# Side-chain edits in a minibinder against a YbjN domain protein

A tryptophan sits on a strand of the target, a YbjN domain-containing protein from Sphingomonadales, in a site that mixes aromatic rings with polar and acidic side chains. The binder is an 89-residue minibinder. All structures and binding effects here are inferred by computation, not observed in experiments.

Target sequence: MNVRWLLAALAAGVMAPSVAEAATTVTAIRPDGVAEALTNLGYTAELAKDANGDPLINADIGGWQAALMFYECNEKTHDGCQSLQFVANFTPEKKFTAEDAVKFMRNTRFASVSLTQDQSVTMTWDVVTGKGIDLEVFSNAVDMFRSAMDTLGTEVFK

Starting binder: MGVEGFDFSNSTAEISEEDFDAKEWAKAIEKDMGVDAKDVKKKLEKLVKAAKASKNGAWHFFLIKKDGRALVVAIRPIPGLTLRVRAAQ

This is the structural model for those sequences.
């Protein structure tokens, strides 16, 4: 029996699986884990709470001030949430119309755009995590939302 | 934290609504960016209104551009009115 092989396998198995498992899934159930995932991807993230006491993350995503809202949380404990919503609230100088929003969405994937009564232009994207999604899936969602923010920001602030 | 000594490259100031002076902040941004304080003041007032109408803690923001520089100016309403300014990438 090869003792070198057994020792190398044990060391690799202990270190690699533990680190990979801790770093490889993202779930709205654990908001601190979501914030950690964003930080590990190179974004800033600040865990906070909304007006109802539900989790919220304020994040700098590629220079834009985004948020991740948490939904389907326990109504009393405000944890165990099942989905995330990426949010970016742009405040335009010039009027941004419903036609502008439709044109943007027609040409852009992974973004929903709405106009609020206070004239904000709100971009959202929902992600259902349940018990967890792969970090790579989460990273791709962040990248897609960032790209959409760059495009919308260019149109809103031209 | 007040307007004096504020680092516009990447700083956050928590400001009570009573203490927020859009004119004062607009003048500071004018000094830093070389933009018109009157225009910045209007943007800040609109931003505060948008953030206060929000029922969550998400940031509301606008962009200021001048001579290849850009700042993202953001306000959130919760837990208290908070101003953040960052250099855009």
């Amino acid at each position: 029996m090869n003792v070198r092989w057994l020792l190398a396998a044990l060391a690799a198995g202990v270190m690699a699986p533990s680190v990979a498992e801790a770093a490889t899934t993202v779930t709205a159930i654990r908001p601190d884990g979501v914030a950690e995932a964003l930080t590990n991807l190179g974004y800033t993230a600040e865990l906070a709470k909304d007006a109802n006491g539900d989790p919220l993350i304020n994040a700098d995503i590629g220079g834009w001030q985004a948020a991740l809202m948490f939904y389907e949380c326990n109504e009393k404990t405000h944890d165990g949430c099942q989905s995330l919503q990426f949010v970016a609230n742009f405040t335009p100088e010039k009027k941004f119309t419903a036609e502008d929003a439709v044109k943007f969405m027609r040409n852009t994937r992974f973004a929903s755009v709405s106009l609020t009564q206070d004239q904000s232009v709100t971009m959202t994207w929902d992600v259902v995590t349940g018990k967890g999604i792969d970090l790579e899936v989460f990273s791709n969602a962040v990248d897609m939302f960032r790209s959409a923010m760059d495009t919308l920001g260019t149109e809103v602030f031209k | 934290m007040g307007v004096e000594g504020f680092d516009f490259s990447n700083s956050t100031a928590e400001i009570s609504e009573e203490d927020f002076d859009a004119k004062e902040w607009a003048k500071a941004i004018e000094k830093d960016m070389g933009v018109d304080a009157k225009d910045v003041k209007k943007k800040l007032e609109k931003l505060v209104k948008a953030a206060k109408a929000s029922k969550n803690g998400a940031w509301h923001f606008f962009l200021i551009k001048k001579d290849g520089r850009a700042l993202v100016v953001a306000i959130r309403p919760i837990p208290g009115l908070t101003l953040r300014v960052r250099a855009a990438q």

The tryptophan is target W64. In the starting model, binder F61 on strand 2 lies against it and forms backbone hydrogen bonds with target N89 and T91. Each trial edits the running best, initially this design, and only predicted improvements carry forward. Below, residues belong to the binder unless marked as the target's.

## Trial 1: G57Y

The G57Y variant's affinity is estimated to be lower than that of the running best. Loop residue G57 only grazes target D50, L56 and N58, and with tyrosine the binder cannot be placed reliably. The loop may need glycine's small size or flexibility.

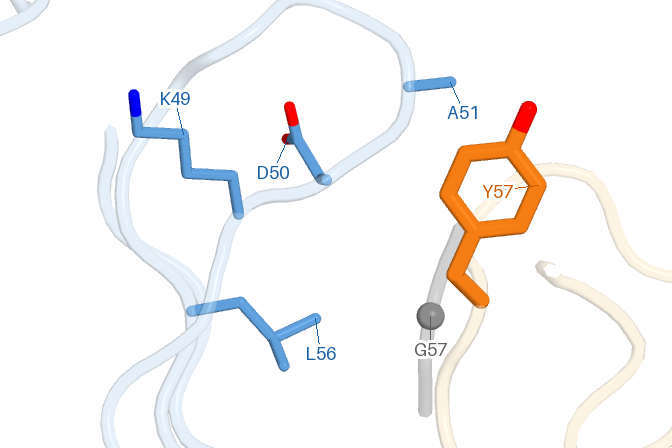
G57Y near target K49, D50, A51 and L56, with the old residue gray, the new one orange and target residues blue. These views use one predicted model apiece and draw its polar contacts as dashes; the discussion ignores those that don't recur across predictions.

## Trial 2: K43R and F61W

Bottom line on K43R with F61W: poorer predicted binding. K43, on helix 2, forms a salt bridge with target E93, while F61 nestles among target W64, Q65, A88, N89, F90 and F157. The variant has no dependable pose. Tryptophan may be too bulky, but the edits cannot be judged separately.

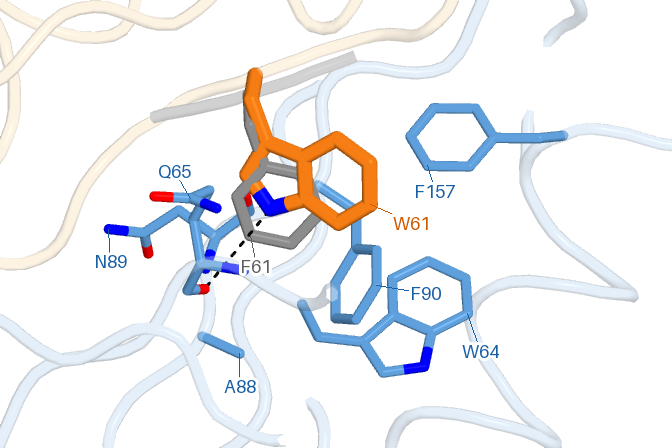
F61W among target W64, Q65, F90 and F157.

## Trial 3: A70R

Once A70R is introduced, the design becomes a far tighter binder in the prediction, and the edit is kept. On strand 3, alanine makes no lasting contact, whereas arginine brushes target G62, G63 and W64. Elsewhere, R86 replaces R84 in hydrogen bonding to target Q65, and I78 leaves target A51. Positive charge may suit this acidic site, though the contacts hardly explain so large a gain.

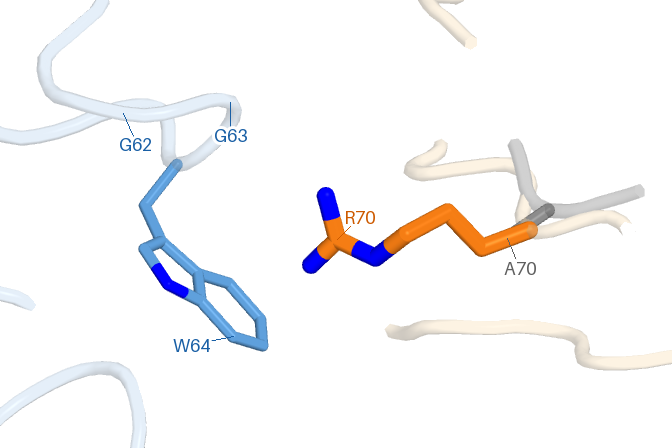
A70R beside target G62, G63 and W64.

## Trial 4: W59F

Following W59F, the modelled complex is about equally stable, so tryptophan stays. Either loop residue rests against target N58 and Q65 and hydrogen bonds through its backbone to target N89. The smaller ring apparently does the same job.

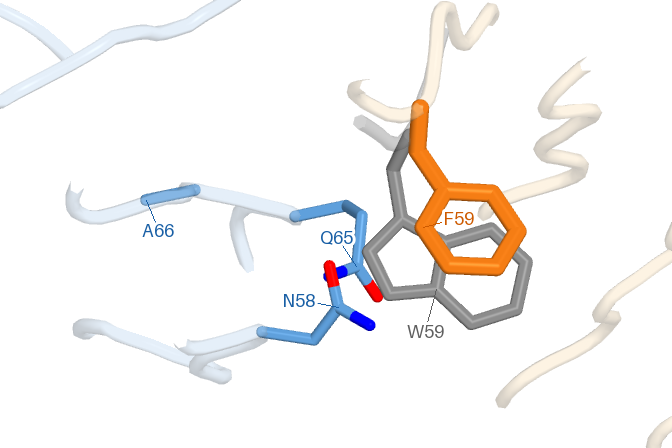
W59F with target N58, Q65 and A66.

## Trial 5: F61Q and F62I

For the variant with F61Q and F62I, predicted affinity improves, and both strand 2 edits carry forward. Q61 touches fewer target residues than phenylalanine, but keeps the backbone pairing and adds side-chain hydrogen bonds to the backbone of target Q65 and N89. Position 62 shifts from target F157 to T91, and V72 now meets target W64. Slimmer side chains may let the strands settle together, although neither edit can claim the credit alone.

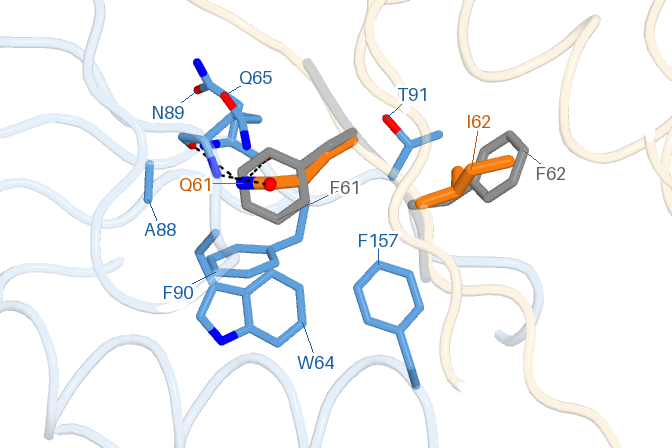
F61Q and F62I with target W64, Q65, N89, T91 and F157.

## Trial 6: L47I and L63Y

Basically, L47I with L63Y pushes predicted binding sharply downward. L47, on helix 2, just reaches target T91, and L63, on strand 2, lies against target W64 and F157. No reliable pose emerges afterward. Tyrosine might crowd those aromatic rings, but this trial does not isolate it.

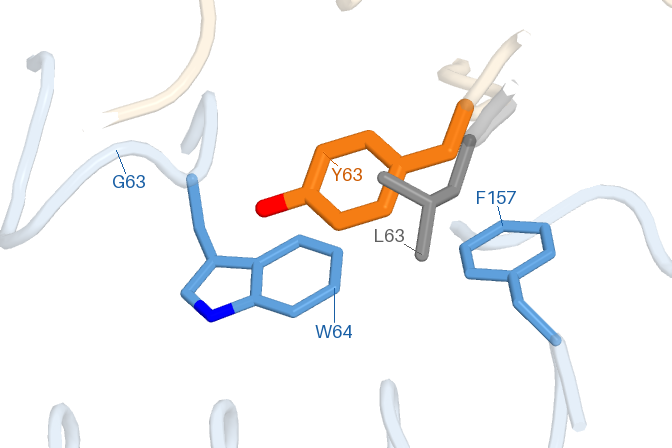
L63Y near target G63, W64 and F157.

## Trial 7: H60N and R70E

With H60N and R70E, affinity is estimated to be lower than that of the running best. On strand 2, N60 preserves histidine's contact with target N89 and adds a hydrogen bond to target S120. E70 loses arginine's light touch on target W64. Reversing a charge near an acidic site is a plausible cause, though H60N may contribute.

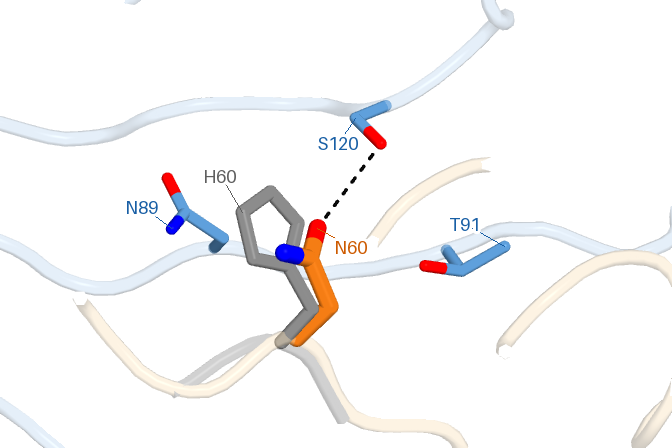
H60N with target N89, T91 and S120.

## Trial 8: H60Y and I78G

Bottom line on H60Y with I78G: predicted binding is essentially unaffected, and neither is kept. Y60 contacts target S120 as well as N89, while position 78 on strand 3 has no stable contact either way. R84 gains a salt bridge to target D60 as K43 loses its own to target E93, so the changes may offset each other.

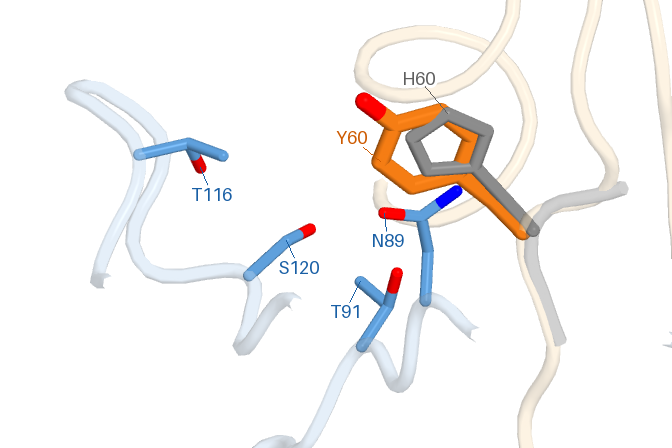
H60Y with target N89, T91, T116 and S120.

## Trial 9: Q61M

Once Q61M is introduced, the binder is expected to be neither tighter nor weaker, so glutamine stays. Methionine retains the backbone pairing and the packing against target W64, Q65 and F90, but lacks glutamine's side-chain hydrogen bonds. This suggests that a flexible, unbranched shape matters more here than those bonds.

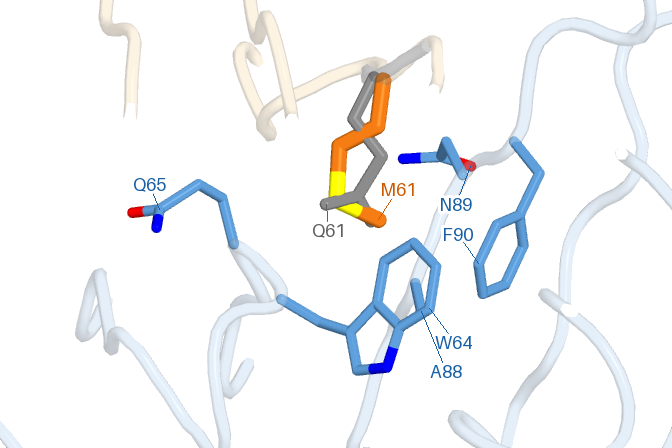
Q61M among target W64, Q65, A88, N89 and F90.

## Trial 10: Q61W

Following Q61W, the complex is predicted to be far less stable. Glutamine fits against target W64, Q65 and F90, whereas the tryptophan variant finds no convincing pose. A rigid double ring probably overfills this space and disturbs the backbone pairing, consistent with trial 2.

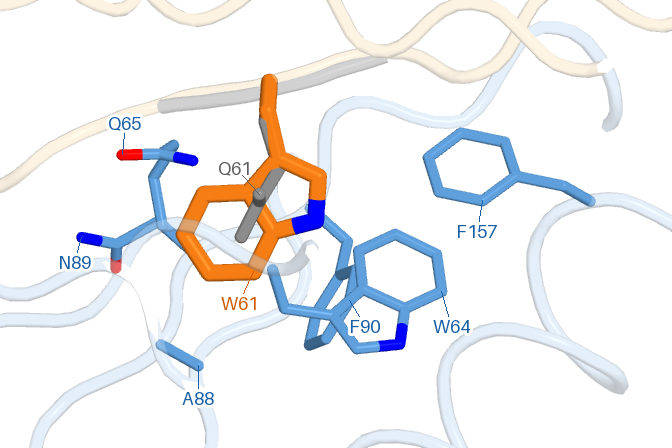
Q61W laid onto the earlier design's pose, with target W64, Q65, F90 and F157.

## Trial 11: K55G and V72M

For the variant with K55G and V72M, computed affinity declines. Loop position 55 skims target A51 before and after, while position 72 on strand 3 trades target W64 for Q65. Either the lost aromatic contact or a loop loosened by glycine could be responsible.

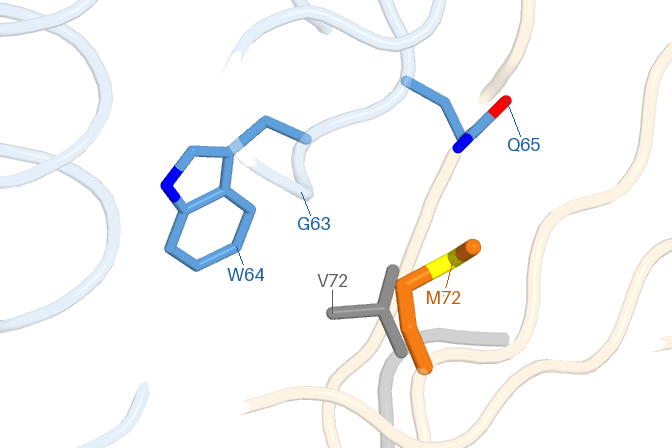
V72M beside target G63, W64 and Q65.

## Trial 12: I62R

I62R pushes predicted binding steeply downward. Arginine keeps isoleucine's contact with target T91, reaches target F157 and forms a salt bridge with target E93. However, helix 2 residues K43 and K46 lose contacts with that glutamate, and D39 ends up close to its like charge. The new salt bridge seems to cost more than it returns.

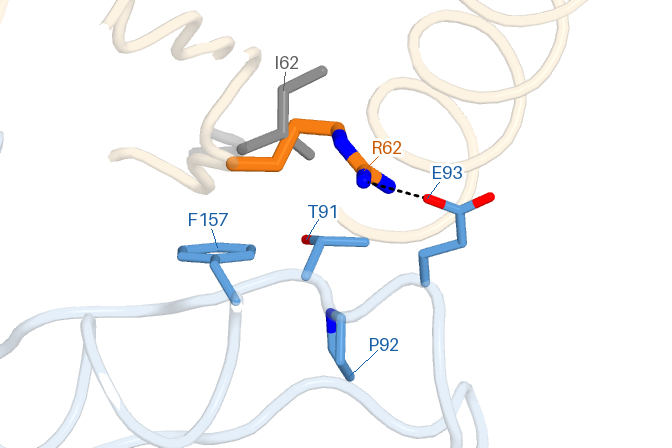
I62R with target T91, P92, E93 and F157.

## Trial 13: A74Y

The A74Y variant's affinity is estimated to be far below that of the running best. Both residues, on strand 3, contact target Q65. Tyrosine adds a hydrogen bond to the backbone of target G63, while R86 loses its hold on target Q65. The ring likely needs more room than this spot offers.

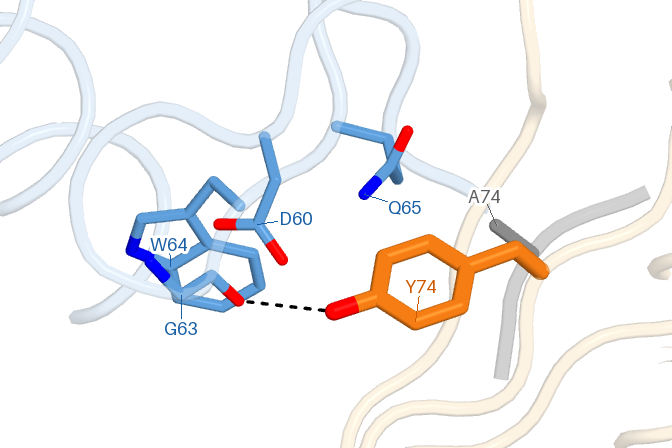
A74Y near target D60, G63, W64 and Q65.

## Trial 14: L47I

Bottom line on L47I alone: poorer predicted binding. Isoleucine sits more firmly against target T91 than leucine does, so the contacts do not explain the loss. Branching next to the backbone may suit helix 2 less well. The larger drop in trial 6 suggests that L63Y adds a penalty of its own.

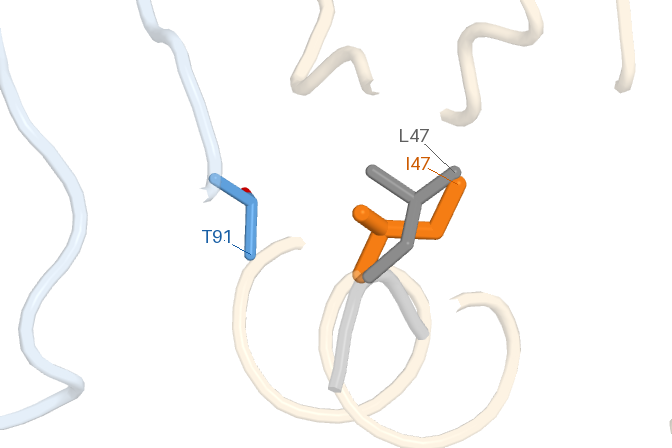
L47I beside target T91.

## Trial 15: R86G

Once R86G is introduced, the binder is predicted to hold about as tightly as before, and arginine stays. Glycine on strand 4 gives up a salt bridge with target D60, plus packing and a hydrogen bond with target Q65. These interactions appear dispensable, perhaps because water competes for them. Losing R86 contacts is therefore an unlikely explanation for trial 13.

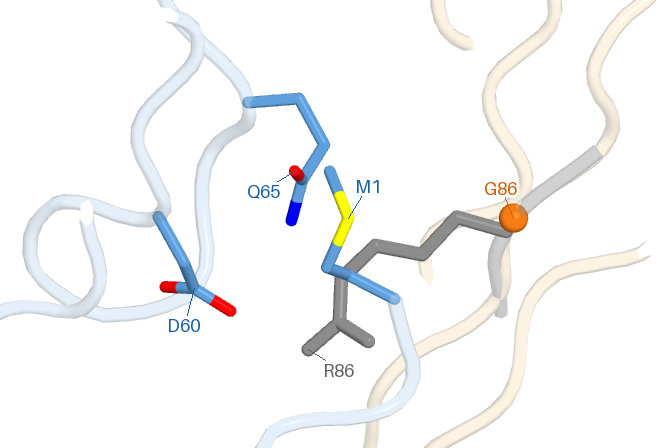
R86G with target M1, D60 and Q65.

## Trial 16: W59F

Following W59F, the modelled complex is more stable, and the edit is kept. Phenylalanine matches tryptophan's contacts with target N58, Q65 and N89, and R86 loses a hydrogen bond to target Q65, so the contacts leave the gain unexplained. Unlike in trial 4, the running best now carries Q61 and I62, which suggests that this edit's value depends on its neighbors.

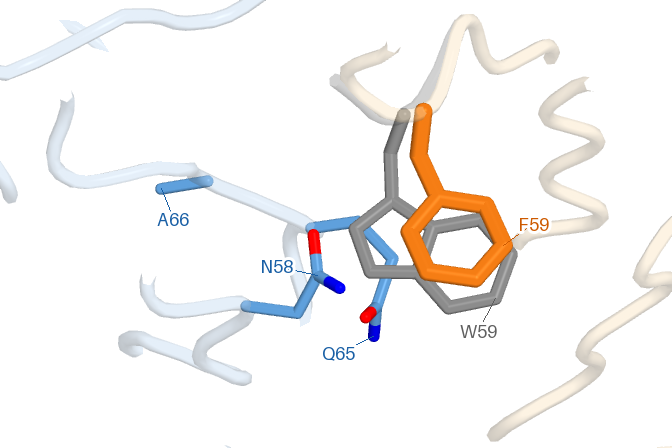
W59F beside target N58, Q65 and A66.

## Trial 17: R76S

For the R76S variant, predicted affinity holds steady, and the edit is not adopted. Arginine on strand 3 leans on target N58, while serine makes no persistent contact. That packing seems to contribute little.

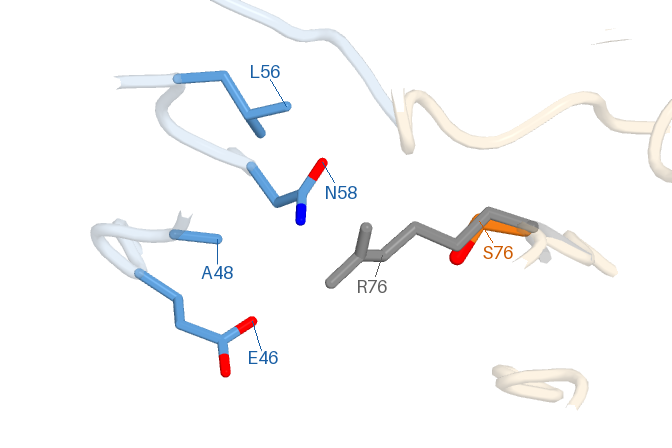
R76S near target E46, A48, L56 and N58.

## Trial 18: R84K

Basically, R84K leaves predicted binding where it is, and arginine remains. Both side chains form a salt bridge from strand 4 to target E46, so either positive group appears to serve.

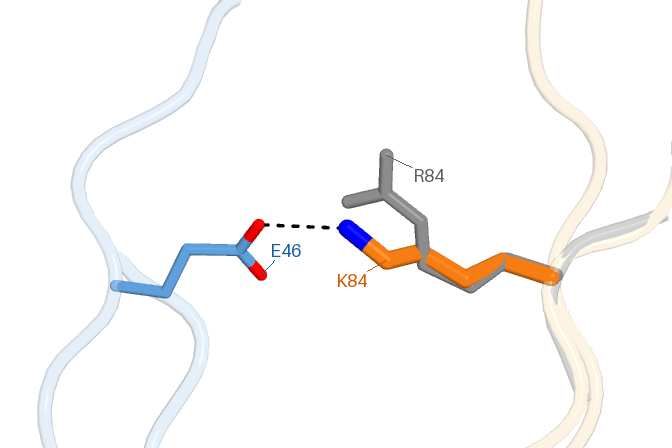
R84K beside target E46.

## The best design and what the target wants

The best design overall comes from trial 16. It carries W59F, F61Q, F62I and A70R, has a confidently modelled interface, and is predicted to bind far better than the start.

Final binder: MGVEGFDFSNSTAEISEEDFDAKEWAKAIEKDMGVDAKDVKKKLEKLVKAAKASKNGAFHQILIKKDGRRLVVAIRPIPGLTLRVRAAQ

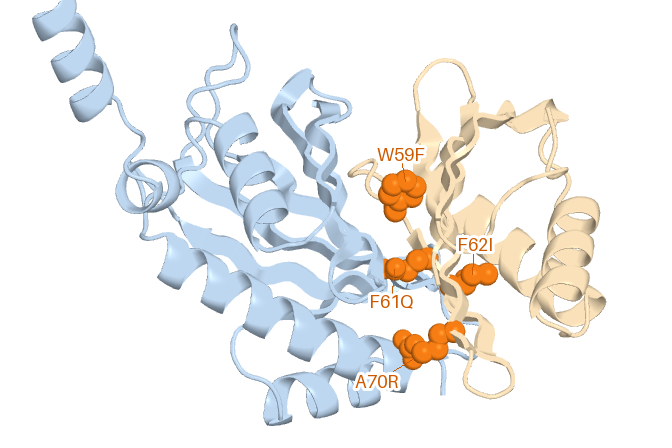
The whole final complex, with the target pale blue, the binder pale orange and side chains that differ from the start as orange spheres.

The predictions favor an interface built on binder strand 2, with position 61 pairing its backbone with target N89 and T91. That position suits a slim, flexible side chain such as glutamine or methionine. Beside it, the favored residues are moderately sized and hydrophobic: I62 against target T91 and F157, L63 against target W64 and F157, and, in this background, F59 against target N58 and Q65.

Around that core, the predictions favor arginine at 70, glycine at 57, alanine at 74 and leucine at 47, while positions 76, 84 and 86 tolerate the edits tried. They argue against large aromatic replacements at 57, 61, 74 and probably 63, and against arginine at 62. An extra hydrogen bond or salt bridge is not expected to rescue a side chain that fits poorly.